Engineer: The target is odorant-binding protein 2 from Eocanthecona furcellata.

Target sequence: MAATYLVSLLVSATCFFGAFADPVIKDPLAFKNATWAKCQKQENAPDDVMKEFYFFTSTDRLTDYKCVVKCIQEEYGFFLKDGTLNMNLVEKTIKGMWKDPEVQQKLIMVVDKCKNSDPQGTHKCQKNFDLLDCFIKNTKKGKINMGNRKN

Starting minibinder: MSEEEESSELSEEELEEKLNQAMELVDEIDEKLDKSSPEDSEFTEEYLDDYIFYLTILYSKLKNNGKKNPKRLKRIEEAIDRLKEFRDELRELQ

The two are predicted to dock like this:
């Protein structure tokens, strides 16, 4: 469950990257659903790819749909206009979702390391996919307790 | 002279509309929290997490895509803090 929020952190949508065209949605769930549907339609991604992404299980099928990852990350505002990762938003979101400062610090460190990793290819959406892939691999290896937010 | 890069900025009217909509959302959240207590059990952790996440994104976008509006941005931050406190109190009762 908590890993779903971090995947959502790296895959969230918003109207603001679309030049503020969309109205502010008052229901967070409706916002999330509209976002995922928009990006799925835009990139013509199959349901099983979106499921793999949502459940944070692997990136195997996402390799052929890297731009779904970019669409969701940009819609949520995790990338600035200059194409760099919005670390201020990343940190604020991690601090909002986890109470334990040790977990917060570990998650921030993983993102910081992943944003600085070498590119794994030249695809136009490669950077966005690489960030997600690196994050999934490093949180599993690091044994970070992603589901315990009480602490 | 017809280039598409110049239209990335919102007009003052569009930004003001987005800020007004965000304030309406904050007002609704404040009202719900004023009428509720952690013992009410009407809210779940997931419900609160969803609002905290969404307001965090909204804050970032308004801050990054508009002129400084420190009073209205601060209201969003305060709403996030209230939601986090309510979530903490809810967890202590479970």
């Amino acid at each position: 469950m908590a890993a779903t929020y971090l995947v959502s952190l790296l895959v969230s949508a918003t109207c603001f990257f679309g030049a503020f065209a969309d109205p502010v949605i008052k229901d967070p769930l409706a916002f999330k659903n509209a976002t995922w549907a928009k990006c799925q339609k835009q990139e013509n991604a199959p349901d099983d790819v979106m499921k793999e992404f949502y459940f944070f299980t692997s990136t195997d099928r996402l390799t052929d749909y890297k731009c779904v990852v970019k669409c969701i990350q940009e819609e949520y505002g995790f990338f600035l206009k200059d194409g760099t990762l919005n670390m201020n938003l990343v940190e604020k979101t991690i601090k909002g979702m986890w109470k334990d400062p040790e977990v917060q610090q570990k998650l921030i460190m993983v993102v910081d390391k992943c944003k600085n990793s070498d590119p794994q290819g030249t695809h136009k959406c490669q950077k966005n996919f690489d960030l997600l892939d690196c994050f999934i691999k490093n949180t599993k290896k690091g044994k970070i307790n992603m589901g315990n937010r009480k602490n | 002279m017809s280039e598409e890069e110049e239209s990335s900025e919102l007009s003052e009217e569009e930004l003001e509309e987005k800020l007004n909509q965000a304030m309406e959302l904050v007002d609704e959240i404040d009202e719900k929290l004023d009428k509720s207590s952690p013992e009410d059990s009407e809210f779940t952790e997931e419900y609160l997490d969803d609002y905290i996440f969404y307001l965090t994104i909204l804050y970032s976008k308004l801050k990054n895509n508009g002129k400084k509006n420190p009073k209205r941005l601060k209201r969003i931050e305060e709403a996030i803090d209230r939601l986090k406190e309510f979530r903490d109190e809810l967890r202590e009762l479970q």

Analyst: All structures and mutation effects here are inferred from computed predictions, not measured.

Engineer: What does E6L/S7Q do to the starting binder?

Analyst: Both residues sit in the binder's helix 1, without steady target contact. The pair is computed to be strongly unfavorable. Neither new side chain finds a partner, but the pose shifts: helix 3 gains packing on target L29 and loses some against L89, K92 and G96. The contacts don't explain why. The starting design remains the parent.

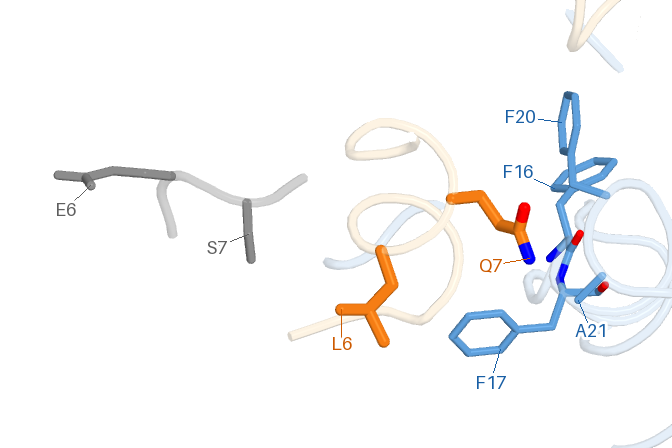
E6L/S7Q near target F16, F17 and F20, with the old binder overlaid on the new pose, old side chains gray, new ones orange and target residues blue. The close-ups each come from a single predicted structure, whose polar contacts are dashed; some don't hold up in repeat predictions, and the text doesn't count them.

Engineer: How about L19Y/I57M/K61M?

Analyst: Binder L19, in helix 2, has no lasting contact. In helix 3, I57 packs against target Y76, and K61 hydrogen bonds to the backbone of target E75. Computed binding drops sharply, and the binder cannot be placed reliably. Methionine lacks lysine's hydrogen-bonding amine, which may matter, though any of the mutations could be responsible.

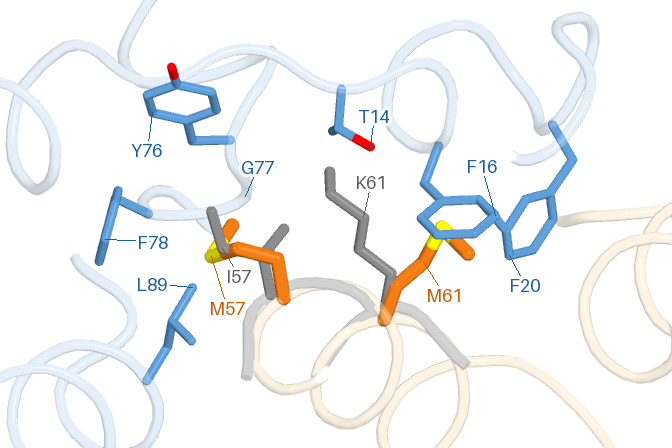
I57M/K61M overlaid on the parent's pose, near target F20, Y76 and F78.

Engineer: What happens with Y54W/K84Y?

Analyst: Binder Y54, in helix 3, lies against target I25, P28 and F31 and hydrogen bonds to the I25 backbone. K84, in helix 4, rests on target G96. This candidate is computed to be highly unfavorable, with no dependable pose. Tryptophan is bulkier and lacks tyrosine's hydroxyl, so it may fit that site poorly, but K84Y could contribute too.

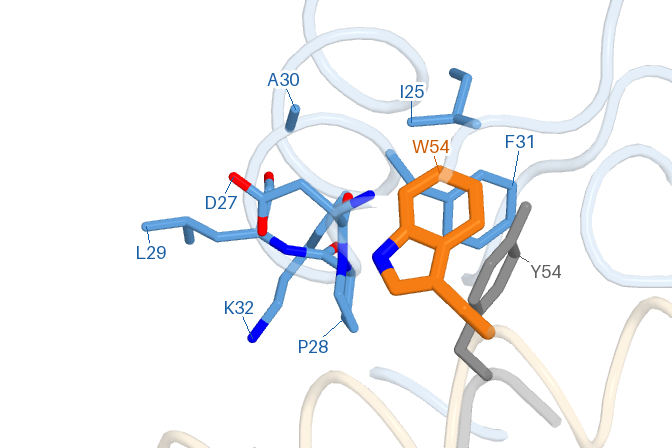
Y54W on the parent's pose, beside target I25, P28 and F31.

Engineer: And D50H/Y54R/N65D?

Analyst: Besides changing Y54, this replaces two other helix 3 residues: D50, which forms a salt bridge with target K32, and N65, which touches target F20. Computed binding goes far down, leaving the placement uncertain. A charged, flexible arginine is plausibly a poor substitute for a ring among nonpolar side chains, although its effect isn't isolated.

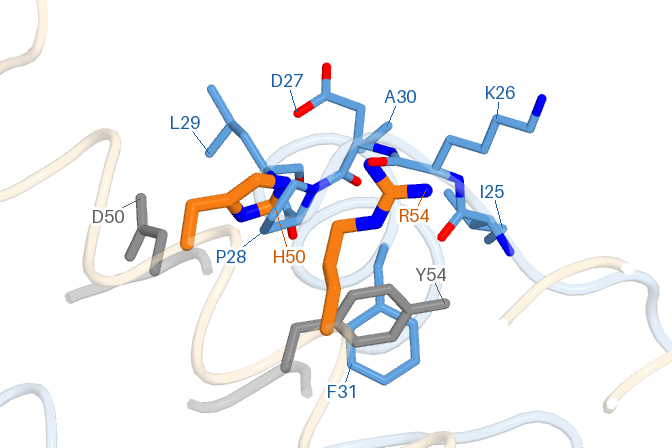
D50H/Y54R superimposed on the parent's pose, near target I25, P28, L29 and F31.

Engineer: What comes of E45Q/N65S?

Analyst: Binder E45, in helix 3, has no regular partner, while N65 has that contact with target F20. The result is a large fall in computed binding and no trustworthy pose. Serine may be too short to reach F20, but the contacts say little about why such mild substitutions cost so much.

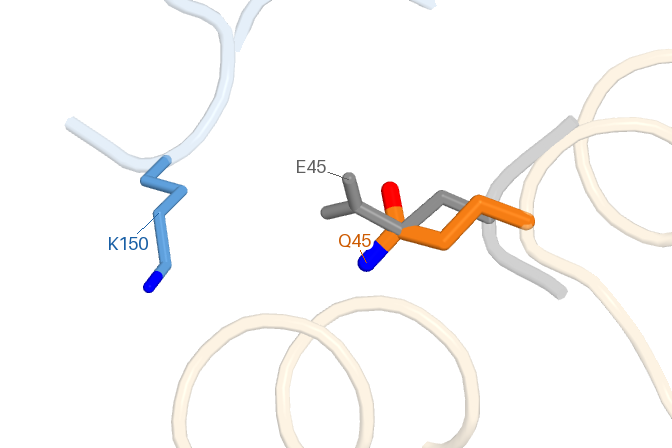
E45Q overlaid on the parent's pose, with target K150.

Engineer: How does E46V/Y51I/T56Y fare?

Analyst: All are in the binder's helix 3. E46 makes no steady contact, Y51 packs against target P28, and T56 against target K92. The combination is computed to be very unfavorable, and its pose is unreliable. Aromatic rings pack well on proline, so losing Y51 may hurt, and tyrosine may be too large at 56.

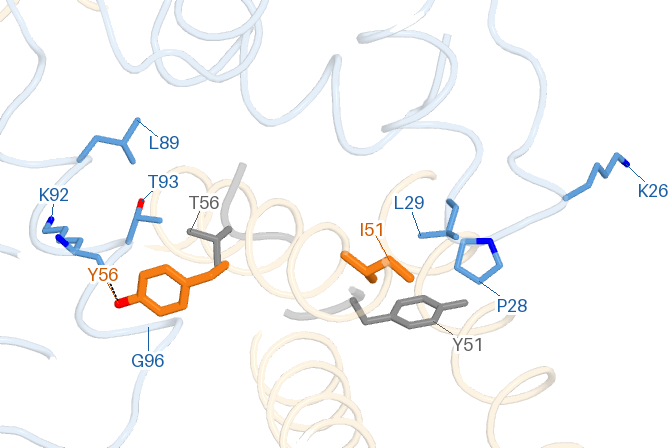
Y51I/T56Y with target P28, K92 and T93.

Engineer: What about L10M/I57H/K61G?

Analyst: Binder L10, in a loop, touches target F20, while I57 and K61 meet target Y76 and E75. Computed binding falls steeply, with no convincing placement. Histidine brings polarity to a hydrophobic contact, and glycine removes the hydrogen-bonding side chain and tends to weaken helices. Either could contribute. The parent is still the starting design.

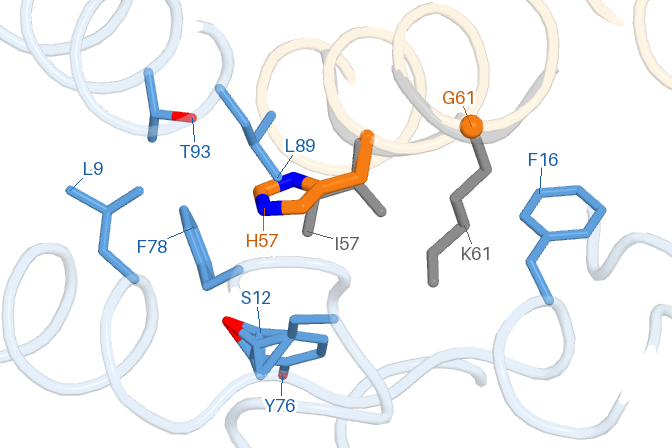
I57H/K61G laid onto the parent's pose, near target Y76, F78 and L89.

Engineer: What is the prediction for S7Q/D50A/T56I?

Analyst: Binder S7 is free of the target, D50 pairs with target K32, and T56 leans on target K92. Computed binding goes up, and this candidate becomes the parent. Q7 reaches target K81, A50 gives up the salt bridge and packs on target P28 and L29, and I56 covers target T93 as well as K92. Binder Y47 also settles on P28 and L29, and I57 on target L89, while binder Y54 and S60 lose some packing.

Alanine probably lets the helix nestle against a nonpolar patch, and isoleucine keeps threonine's branching while offering more hydrocarbon to the stem of K92. The credit belongs to the set as a whole.

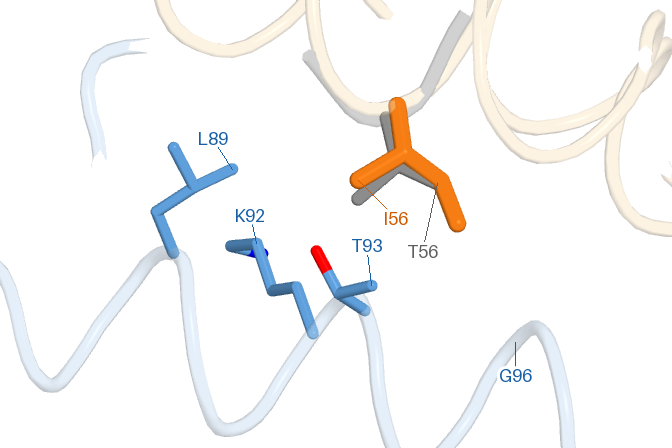
T56I among target L89, K92, T93 and G96.

Engineer: On that parent, what does E46L/Y51W/K84R do?

Analyst: Binder E46 grazes target L29 and the target's own Y54. Binder Y51 packs on target P28, and K84 lies on target G96 while hydrogen bonding to the K95 backbone. These mutations are computed to be strongly unfavorable, and no pose is secure. Positions 51 and 84 keep their chemical class but grow, so crowding is one possible cause.

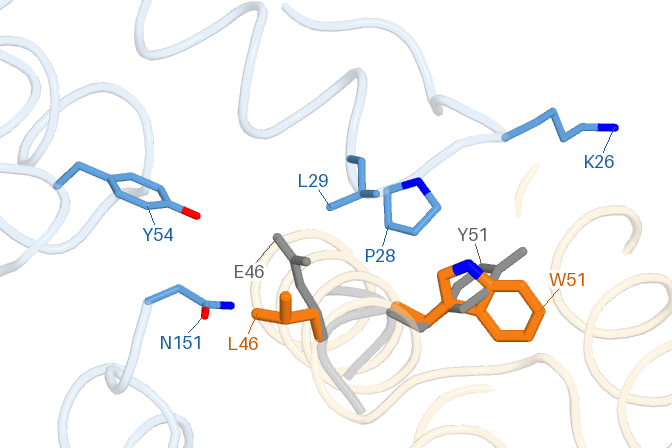
E46L/Y51W overlaid on the parent's pose, near target P28, L29 and Y54.

Engineer: And Q21Y/D49I?

Analyst: Binder Q21, in helix 2, packs against target V24, and D49, in helix 3, against target M97. Computed binding goes down heavily, and the binder's position becomes uncertain. Hydrophobic replacements might seem suited to those nonpolar partners, so the contacts offer no clear explanation.

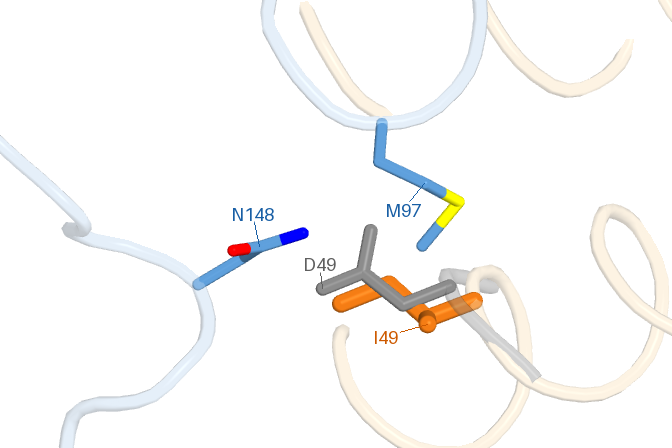
D49I on the parent's pose, with target M97 and N148.

Engineer: What follows from A50F/K61L/L62D?

Analyst: Binder A50 sits against target P28 and L29. Farther along helix 3, K61 and L62 both pack on target F20, and K61 keeps its hydrogen bond to E75. There is a large loss of computed binding, without a reliable pose. Phenylalanine may overfill the space alanine occupies, leucine cannot make lysine's hydrogen bond, and aspartate puts charge beside an aromatic ring. Their shares can't be separated.

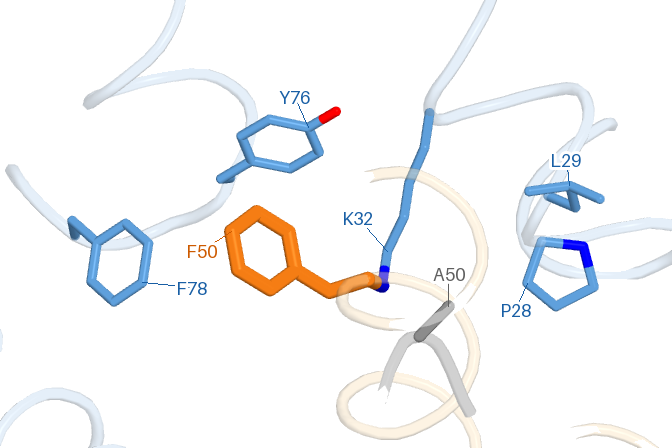
A50F beside target P28, L29 and K32.

Engineer: How does Y47E/I52V turn out?

Analyst: In the binder's helix 3, Y47 hydrogen bonds to target D27 and packs on P28 and L29, while I52 lies against target G96 and M97. The pair is computed to be favorable and carries forward into the new parent. E47 only brushes L29, V52 keeps isoleucine's partners, and binder Y54 regains target P28. Smaller side chains may let the helix seat better, though neither mutation is isolated. Y47's contacts appear dispensable here.

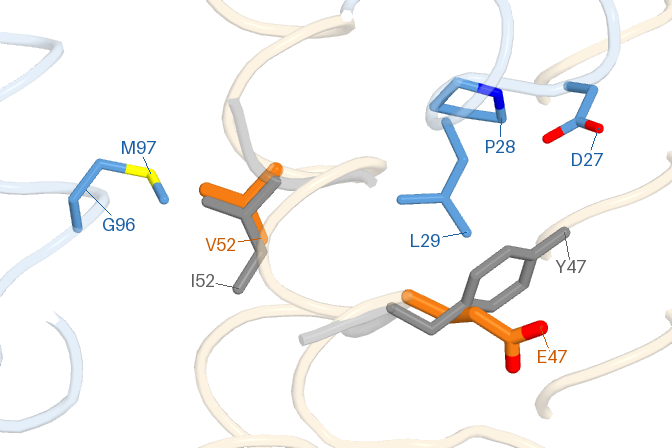
Y47E/I52V with target D27, P28, L29, G96 and M97.

Engineer: What about E46K/D49V/F53M?

Analyst: Binder E46 now packs on target L29, and D49 on M97. F53, in helix 3, is surrounded by target F31, Y76, F78, T93 and M97. Computed binding goes down by a wide margin. K46 loses contact and V49 stays on M97, while M53 keeps T93 and M97 but none of the aromatic partners. That suggests a ring is valuable in this pocket, although the other mutations may add to the loss.

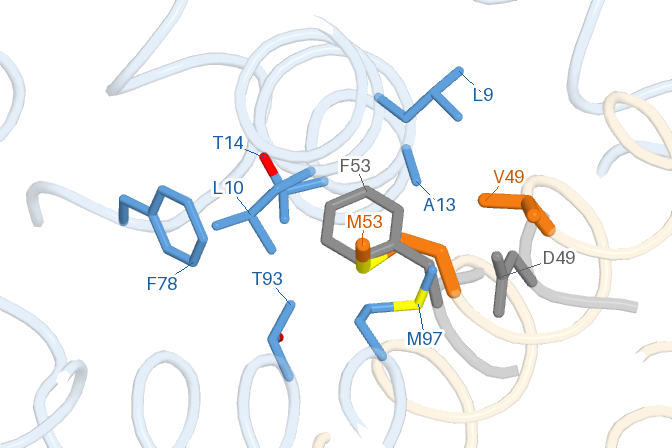
D49V/F53M near target F78, T93 and M97.

Engineer: What does L15V/E31K change?

Analyst: Both positions are in the binder's helix 2, with no steady hold on the target. Computed binding is essentially unchanged, so the parent stays. The pose shifts, but neither replacement engages the target, which probably explains the tolerance.

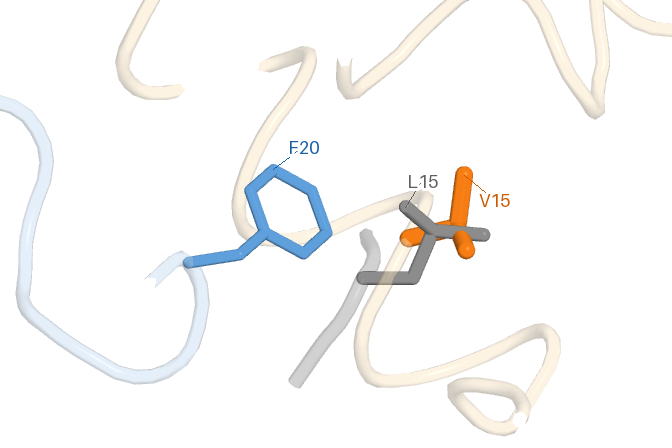
L15V with target F20.

Engineer: And Y54A/Y59W/E92Q?

Analyst: Binder Y54 packs on target V24, I25, P28 and F31, with its hydrogen bond to the I25 backbone. Y59, in helix 3, skims target K92, and E92, in helix 4, forms a salt bridge with target K99. This candidate is computed to be unfavorable. A54 makes no steady contact, Q92 hardly reaches K99, and W59 packs on K92. As the pose shifts, binder K18 loses its hydrogen bond to target D22, and Q21 lets go of V24. The added tryptophan packing seems not to repay what is lost, including the tyrosine's anchorage and the salt bridge.

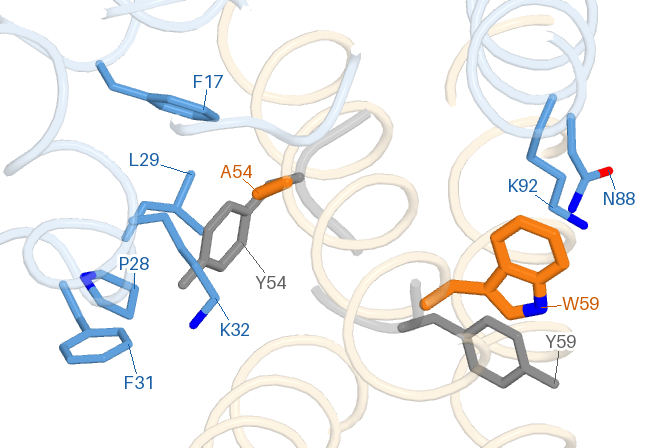
Y54A/Y59W near target P28, F31 and K92.

Engineer: What happens with L15Y/E46Y/F53I?

Analyst: Binder L15 has no stable contact, E46 rests on target L29, and F53 occupies the aromatic pocket. Computed binding drops a long way. Y15 stays unengaged, while Y46 packs on target L29, K32 and Y54 and hydrogen bonds to N33. But I53 merely grazes target M97, binder A50 trades target P28 for K32, and K61 loses its bond to E75. As with methionine at 53, the aromatic contacts disappear, and new contacts at 46 apparently don't compensate.

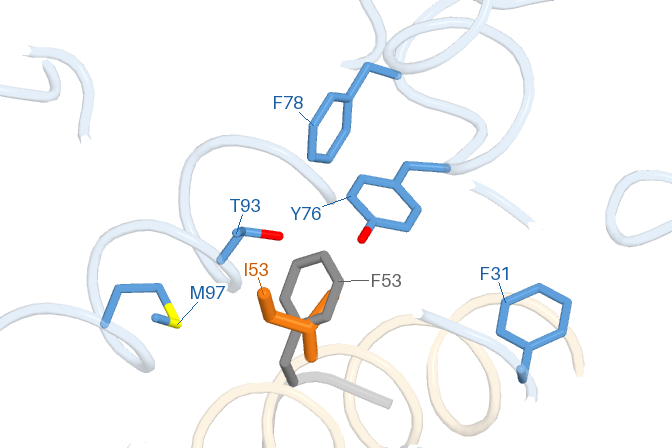
F53I among target F31, Y76, F78, T93 and M97.

Engineer: What does E6L/E17K do?

Analyst: Neither binder E6, in helix 1, nor E17, in helix 2, touches the target consistently. Computed binding stays about level, and the parent is kept. The replacements also remain unengaged, though binder S8 gains a hydrogen bond to target K81. E6L and S7Q have now each been tolerated in another setting, so their earlier joint cost may depend on context.

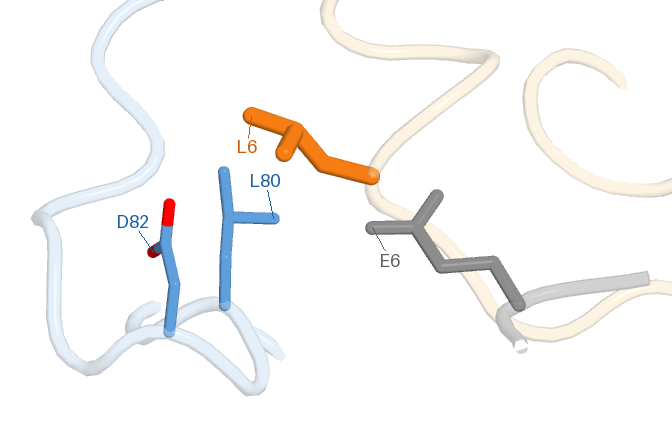
E6L near target L80 and D82, with the old binder overlaid on the new pose.

Engineer: Which design comes out best overall?

Analyst: The one carrying S7Q/Y47E/D50A/I52V/T56I. Its computed binding is far above the start's, and its interface is predicted with confidence.

Final sequence: MSEEEEQSELSEEELEEKLNQAMELVDEIDEKLDKSSPEDSEFTEEELDAYVFYLIILYSKLKNNGKKNPKRLKRIEEAIDRLKEFRDELRELQ

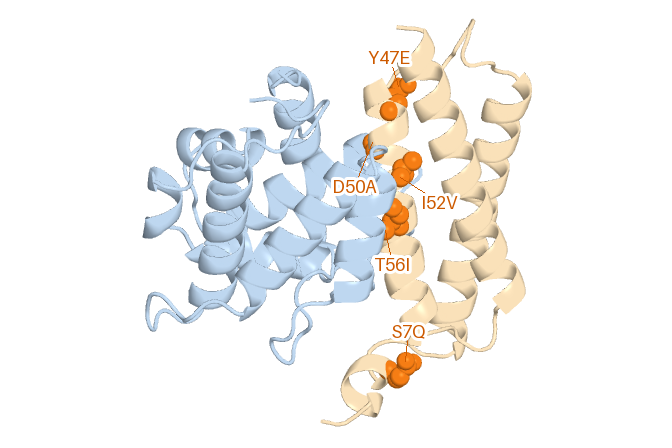
The whole final complex, with the target pale blue, the binder pale orange and side chains that differ from the start as orange spheres.

Engineer: So what does this target want from a binder?

Analyst: The predictions favor an interface built on helix 3. Binder F53 supplies a ring to target F31, Y76 and F78, and Y54 combines ring packing with a hydrogen bond to the I25 backbone. Around them, compact nonpolar side chains do well: A50 on target P28 and L29, V52 on G96 and M97, I56 on K92 and T93, and I57 on Y76 and L89. Binder Y51 covers target P28, and K61 bonds to the E75 backbone.

Polar contacts line the edges. In helix 2, K18 and Q21 hydrogen bond to the target backbone between F20 and V24, while E24 and E28 pair with target K26. In helix 4, R87 bonds to the target G96 backbone and E92 pairs with K99, though these edge contacts are mostly untested.

The predictions argue against replacing binder F53, Y54, Y51, I57 or K61, and against large rings at 50 or 56. Extra hydrophobic contact does not reliably help, while the salt bridge to target K32 can be given up. Since every candidate combines mutations, these preferences for single positions remain inferences.